User: The target is the putative DNA-binding transcriptional regulator AlpA from Paraburkholderia.

Target sequence: MDGYAKALEKRNRTINLDSDERLRIIDVLQVLKVSKSTFFDGIKSGRYPAADGRDGRMPFWRTSTIKPYARNAGGEQ

Starting nanobody, numbered sequentially: QVQLVESGGGSVQAGGSLRLSCAASGSGLRLISMGWYRQAPGKQRELVAAINRDGSTKYADFVKGRFTISRDNAKNTVYLQMNSLKPEDTAVYYCKAMYIPDSGDPVGYSYWGQGTQVTVSS

Co-folded model of the target and the binder:
């Protein structure tokens, strides 16, 4: 939690879901507006997507993978 | 590892139908989700539909009830029935499967097929 909170504090950026980039978990949590535990539970259940790949040991999700899950940040789904 | 084999693509006139299949093979894997993405030239790959082991589904908004995803867990196979096809559905369609190993990587792995072409002519 502390490392996650610290990463949020350092990474205050706008994420363009229409750009083709690799998101780190902190970006994904920001976009989906969920906790890390909620995200991991969702991956296990299939509600959220598994990582697309890894840069070394760092998992990433492409913006196109995350976009359908963030379509309506105002409450849909 | 997991191998995904897509089939059922091809050419069809607008208003027509196609059924895509994707069979996953690999010993000892329990796939948590399978689905379909598509990519037209010059565009990002985008979700079409996904289905979990429990049968729950997710569809992109552009599907608008025209496509139905289904899954046969015994065969590790996912199907996409595509009805009322439009020229804008023309794309390479990719099967995707998601796996979480028992030994506990919480973010899991994604596997992709090689893609199958769907062409819809007016």

Reply: All structures and outcomes here are computed, with binding judged from predicted complexes rather than measured.

User: The first round is Tyr109Gly, in the nanobody's CDR3. The tyrosine packs against target Arg54. What happens?

Reply: The modelled interaction gets weaker, and no reliable pose emerges. Glycine probably removes a useful surface for the arginine and loosens the loop.

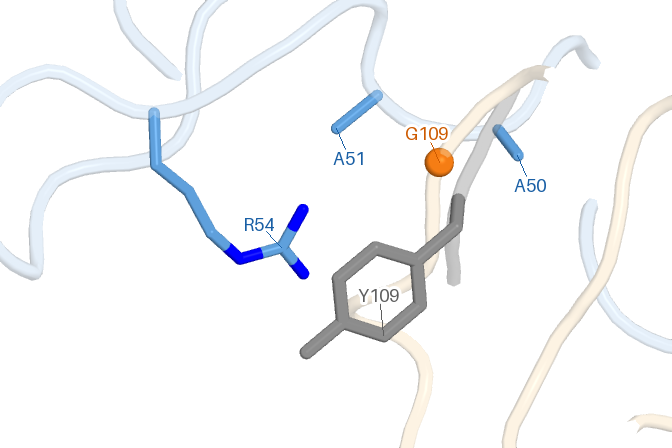
Tyr109Gly overlaid on the earlier pose, with the old side chain gray, the new residue orange and target Ala50, Ala51 and Arg54 blue. Throughout, dashed lines are the polar contacts of just the one model drawn; the discussion ignores those that don't recur across predictions.

User: What about Tyr109Ile, replacing the same ring beside target Arg54?

Reply: This also weakens the modelled interaction, leaving the placement uncertain. Hydrophobic bulk seems insufficient, perhaps because arginine favors a flat aromatic face.

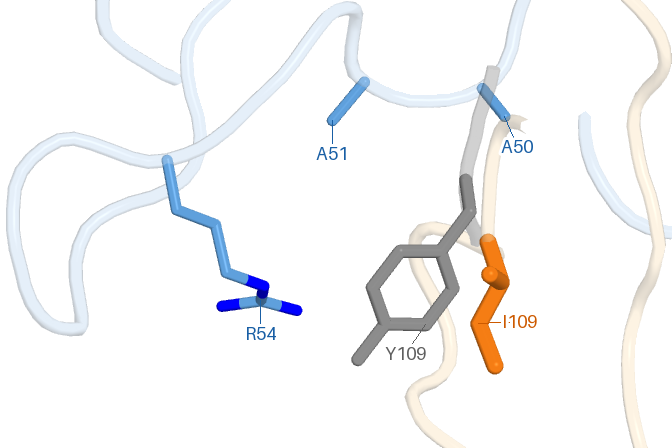
Tyr109Ile with target Ala50, Ala51 and Arg54.

User: Next come Val107Ile, Gly108Asp and Tyr109Asp in CDR3. Val107 nestles among target Phe40, Ile43, Ala51, Pro59 and Trp61, hydrogen bonding backbone to backbone with Ala51. Gly108's backbone bonds to target Arg54, where Tyr109 packs.

Reply: The modelled interaction gets much weaker, without a dependable pose. Crowding a snug loop and losing the ring could both matter, but their effects are inseparable here.

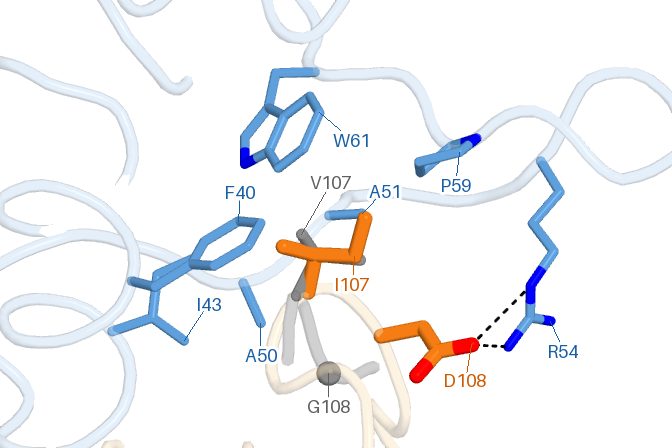
Val107Ile and Gly108Asp with target Phe40, Ile43, Ala51, Arg54, Pro59 and Trp61.

User: And Asp105Tyr? This CDR3 aspartate forms a salt bridge with target Arg54.

Reply: A far weaker modelled interaction results, and the docking is unresolved. Tyrosine lacks the negative charge that likely anchors the loop.

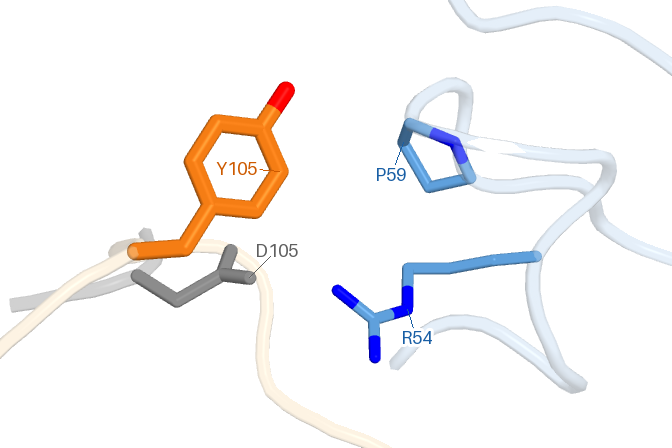
Asp105Tyr with target Arg54 and Pro59.

User: Now Ile32Thr in CDR1, Ser56Arg in CDR2 and Lys96Leu in CDR3. Ile32 packs on target Ile43, Ser56 has no consistent partner, and Lys96 forms a salt bridge with target Asp52.

Reply: The modelled interaction gets stronger, making this the incumbent. Thr32 grazes target Lys44, Arg56 hydrogen bonds to the backbone of target Ser45, and Leu96 makes no lasting contact. In the framework, Tyr37 now meets target Thr65, while Gln44 gains target Asp18 and a hydrogen bond to Leu17's backbone. These additions may outweigh the lost bridge, though no single substitution can be credited.

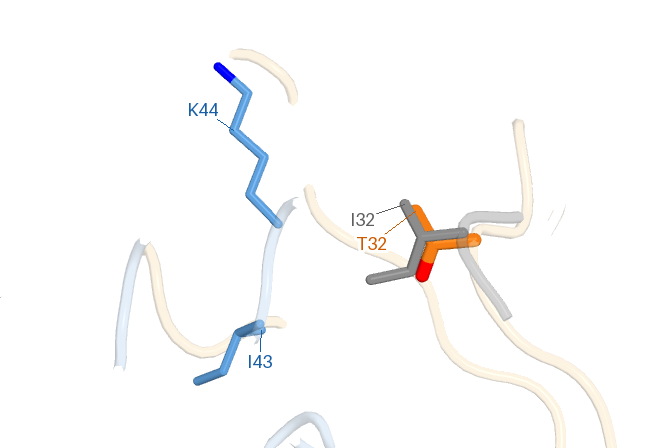
Ile32Thr with target Ile43 and Lys44.

User: What does Lys58Tyr do? This CDR2 lysine lies against target Pro68 and Tyr69 and hydrogen bonds to Pro68's backbone.

Reply: It makes the modelled interaction weaker. The tyrosine only brushes target Arg47 and Ala73, and nanobody Gln44 loses target Asp18. A rigid ring apparently cannot reproduce lysine's flexible reach and bonding tip.

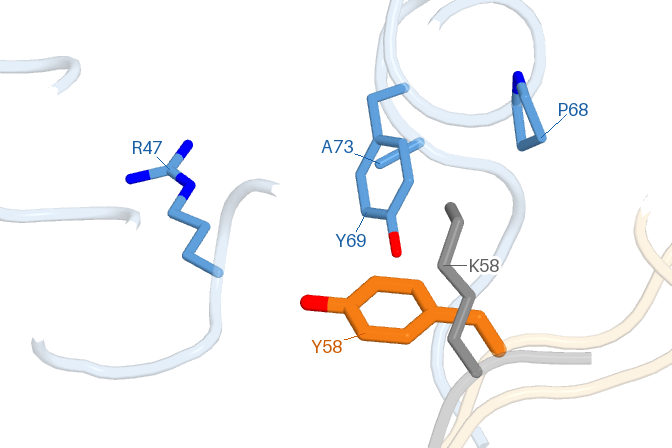
Lys58Tyr with target Arg47, Pro68, Tyr69 and Ala73.

User: How about Arg56Tyr, where the arginine bonds to the backbone of target Ser45?

Reply: The modelled interaction is essentially unchanged, so the incumbent stays. Tyrosine finds no regular partner, suggesting that the arginine's bond contributes little.

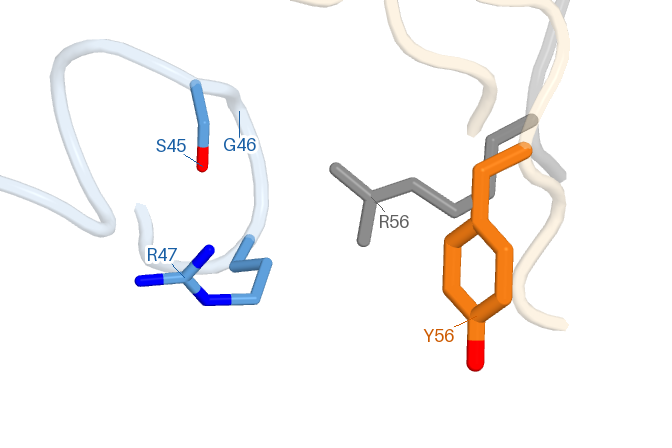
Arg56Tyr with target Ser45, Gly46 and Arg47.

User: Take Thr32Ile, Asn52Asp and Arg56His together. Thr32 grazes target Lys44, CDR2's Asn52 rests on target Gly46, and Arg56 bonds to target Ser45.

Reply: Together they weaken the modelled interaction. Ile32 regains target Ile43, Asp52 stays on Gly46, His56 has no stable contact, and nanobody Ile100 picks up target Lys44. Placing a negative charge near backbone carbonyls might be costly, but the contacts do not settle the cause.

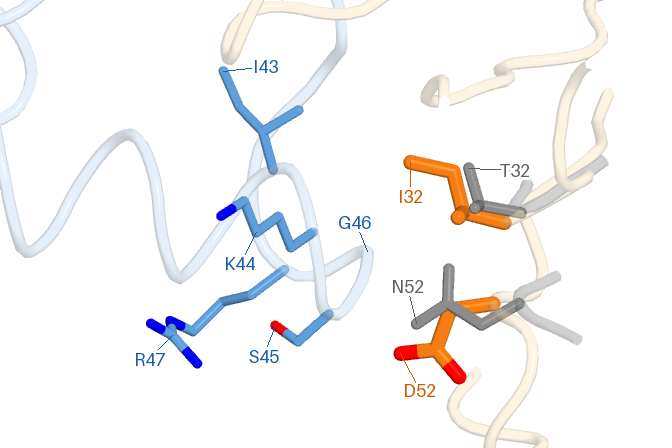
Asn52Asp and Thr32Ile with target Ile43, Lys44, Ser45, Gly46 and Arg47.

User: What follows from Asp105Val, at the salt bridge to target Arg54?

Reply: The modelled interaction becomes much weaker, with no trustworthy pose. Small valine and large tyrosine both fare badly, pointing to charge rather than size.

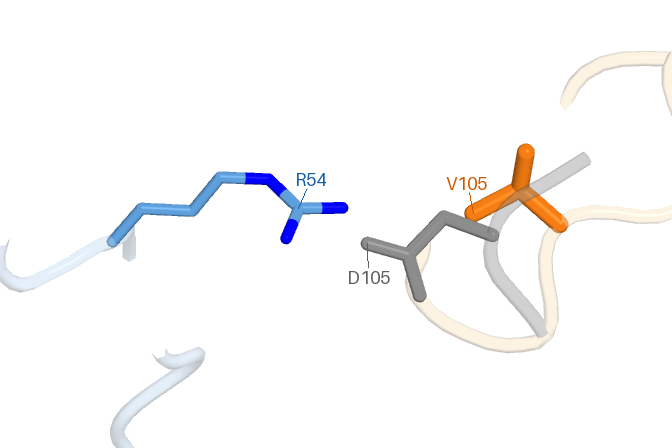
Asp105Val with target Arg54.

User: And Lys58Ala, shortening the side chain that touches target Pro68 and Tyr69?

Reply: Here the modelled interaction weakens sharply. Alanine keeps no persistent contact, presumably being too short to pack there and lacking a side-chain hydrogen bond donor.

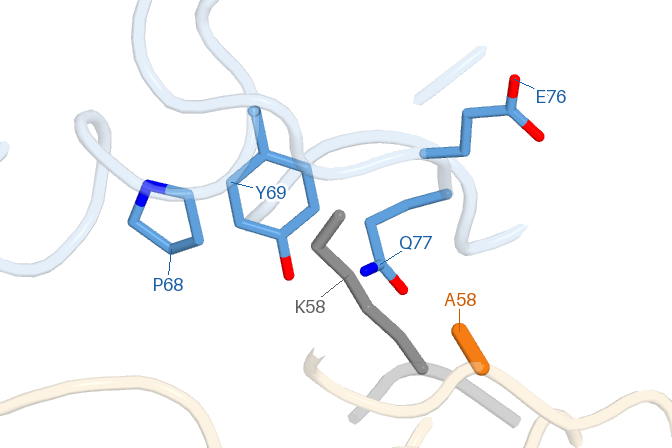
Lys58Ala with target Pro68, Tyr69, Glu76 and Gln77.

User: This round combines Thr32Ser, Ser33Met and Gly108Tyr. CDR1's Thr32 and Ser33 lightly touch target Lys44 and Gly46 respectively, and Gly108's backbone bonds to target Arg54.

Reply: The modelled interaction is far weaker, and the complex cannot be placed reliably. Methionine or tyrosine may overfill a tight space, though neither is tested alone.

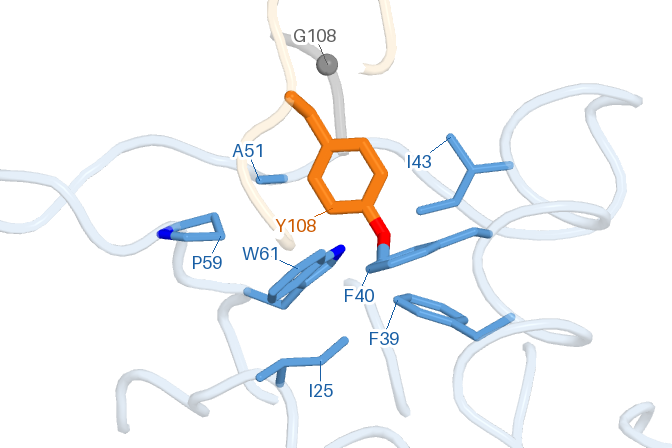
Gly108Tyr with target residues including Phe40, Ile43, Ala51, Pro59 and Trp61.

User: What about Asn52Leu, where the asparagine sits against target Gly46?

Reply: The modelled interaction holds about level, and the incumbent remains. Leucine covers Gly46 too, so similar size may suffice without the amide.

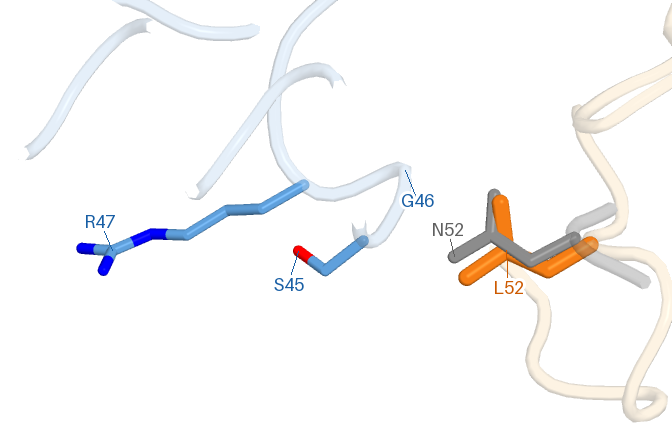
Asn52Leu with target Ser45, Gly46 and Arg47.

User: Next are Arg56Asn, Met98Tyr and Tyr109Glu. Arg56 bonds to target Ser45, CDR3's Met98 packs on target Pro49 and Ala50, and Tyr109 on target Arg54.

Reply: The modelled interaction gets much weaker. The pose shifts, Asn56 and Glu109 lack steady partners, and Tyr98 retains only Ala50. Nanobody Ile100 gains target Lys44 and Pro106 gains target Ala51 and Pro59, but the framework loses target Thr65, Leu17 and Asp18. Given earlier rounds, removing Tyr109 is a plausible contributor.

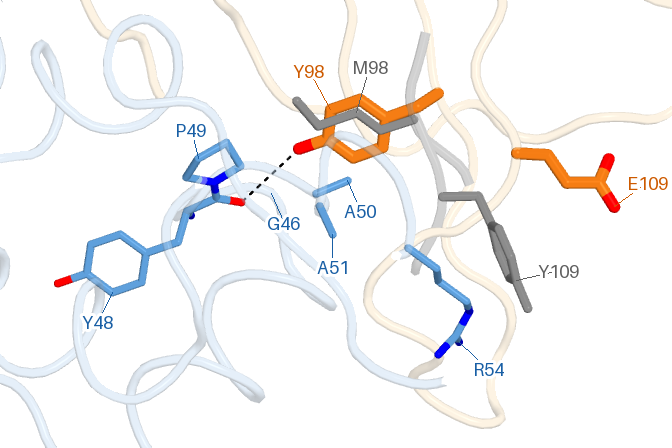
Met98Tyr and Tyr109Glu with target residues including Pro49, Ala50, Ala51 and Arg54.

User: Consider Arg56Lys, Lys58Met and Pro106Tyr. Arg56 bonds to target Ser45, Lys58 engages target Pro68 and Tyr69, and CDR3's Pro106 lies on target Phe40.

Reply: They leave the modelled interaction far weaker and the binding mode undefined. Methionine lacks lysine's amine, and replacing proline may reshape the loop; either could be responsible.

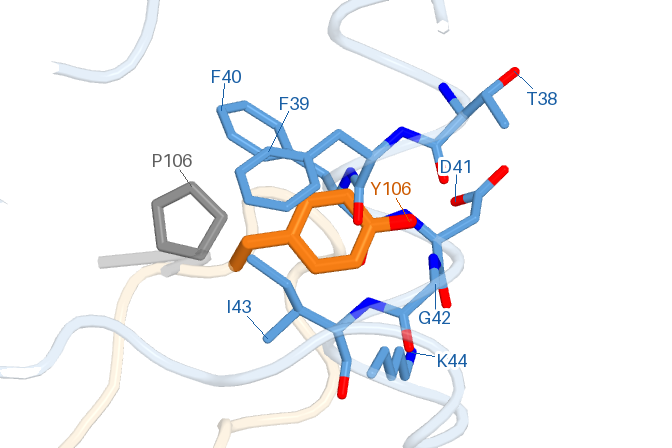
Pro106Tyr overlaid on the earlier pose, with target residues including Phe39, Phe40 and Ile43.

User: What does Met98Asp do, given the methionine's packing on target Pro49 and Ala50?

Reply: It greatly weakens the modelled interaction, and no convincing pose remains. Burying a charge against these nonpolar residues is probably expensive.

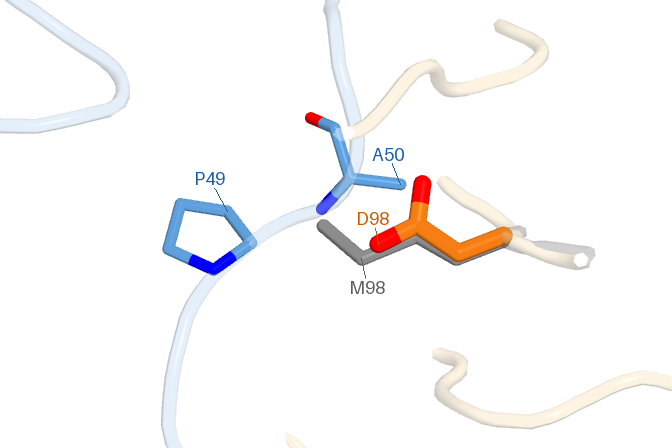
Met98Asp overlaid on the earlier pose, with target Pro49 and Ala50.

User: And Met98Asn, at that same contact with target Pro49 and Ala50?

Reply: The modelled interaction gets stronger, and Asn98 joins the incumbent. It packs on Ala50 alone, so extra packing does not explain the gain. Asparagine resembles aspartate in shape, suggesting that a compact polar group fits provided it is neutral.

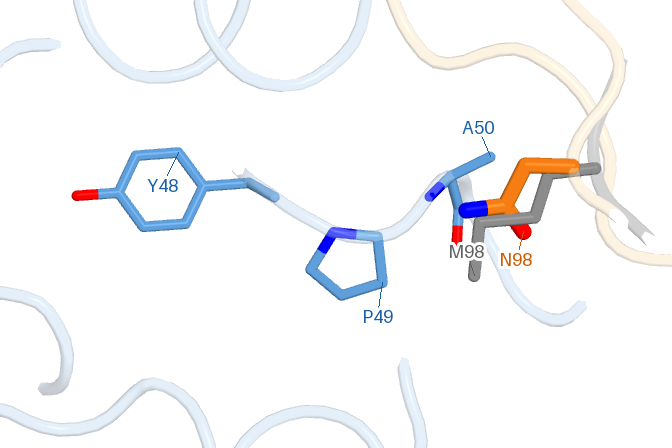
Met98Asn with target Tyr48, Pro49 and Ala50.

User: How does Tyr109Glu fare by itself, replacing the ring against target Arg54?

Reply: The modelled interaction turns much weaker, with the pose in doubt. Although glutamate could pair with arginine, charge apparently cannot replace aromatic packing here.

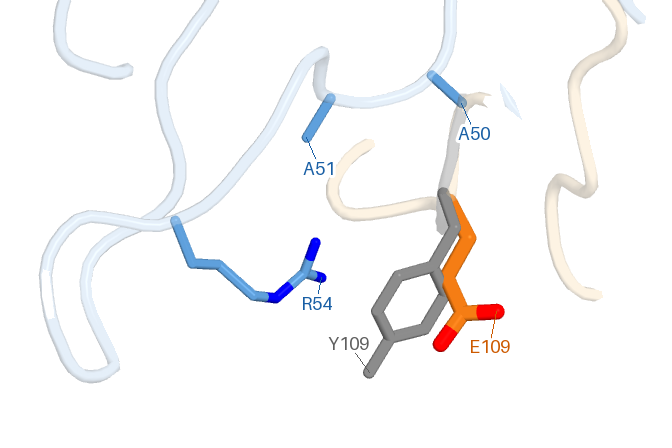
Tyr109Glu overlaid on the earlier pose, with target Ala50, Ala51 and Arg54.

User: What about Thr32Gln? In the incumbent, the threonine only skims target Ile43, Lys44 and Gly46.

Reply: This strengthens the modelled interaction and becomes the incumbent. Gln32 hydrogen bonds to the backbones of target Lys44 and Ser45 and packs on Ser45 and Gly46. Nanobody Ser33 gains a bond to Gly46's backbone, while Tyr37 loses one to target Thr65. Glutamine's length likely brings its amide within reach of the exposed backbone at this helix end.

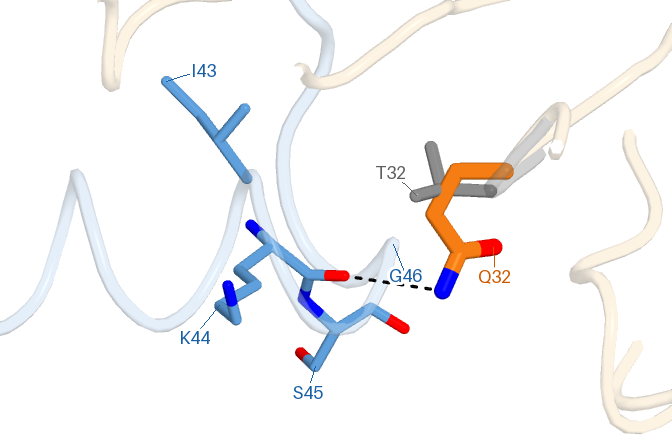
Thr32Gln with target Ile43, Lys44, Ser45 and Gly46.

User: Which design is best overall?

Reply: The one carrying Ile32Gln, Ser56Arg, Lys96Leu and Met98Asn relative to the start. Its modelled interaction is far stronger, and its interface is confidently predicted.

Its sequence is: QVQLVESGGGSVQAGGSLRLSCAASGSGLRLQSMGWYRQAPGKQRELVAAINRDGRTKYADFVKGRFTISRDNAKNTVYLQMNSLKPEDTAVYYCLANYIPDSGDPVGYSYWGQGTQVTVSS

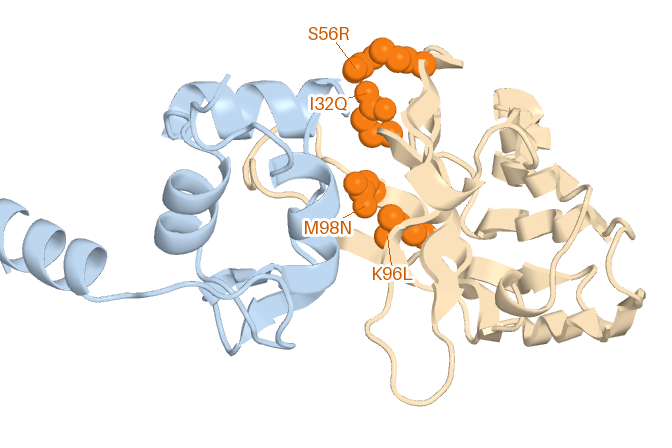
The final complex, with the target pale blue, the nanobody pale orange and side chains differing from the start as orange spheres.

User: What does this target want from a binder?

Reply: The predictions favor a CDR3 that holds target Arg54 three ways: through Asp105's negative charge, Gly108's backbone and Tyr109's aromatic ring. Alongside, Pro106, Val107 and Ile100 cover the hydrophobic patch around target Phe40 and Ile43, and Ser110 bonds to the backbone of target Ala50 and Ala51, although these positions are never varied alone.

Neutral amides suit the target's exposed backbone: Gln32 at target Lys44 and Ser45, and Asn98, which in the final model also hydrogen bonds to target Ala50. Position 58 favors lysine's long chain and amine against target Pro68 and Tyr69. Framework Tyr37, Gln44 and Leu47 extend the contact surface, and Asp61 pairs with target Arg71. Nanobody positions 52 and 56 appear more tolerant, accepting leucine and tyrosine respectively.

The predictions argue against removing the charge at 105, the ring at 109 or the lysine at 58, and against a negative charge at 98. More tentatively, they discourage added bulk at positions 106 to 108.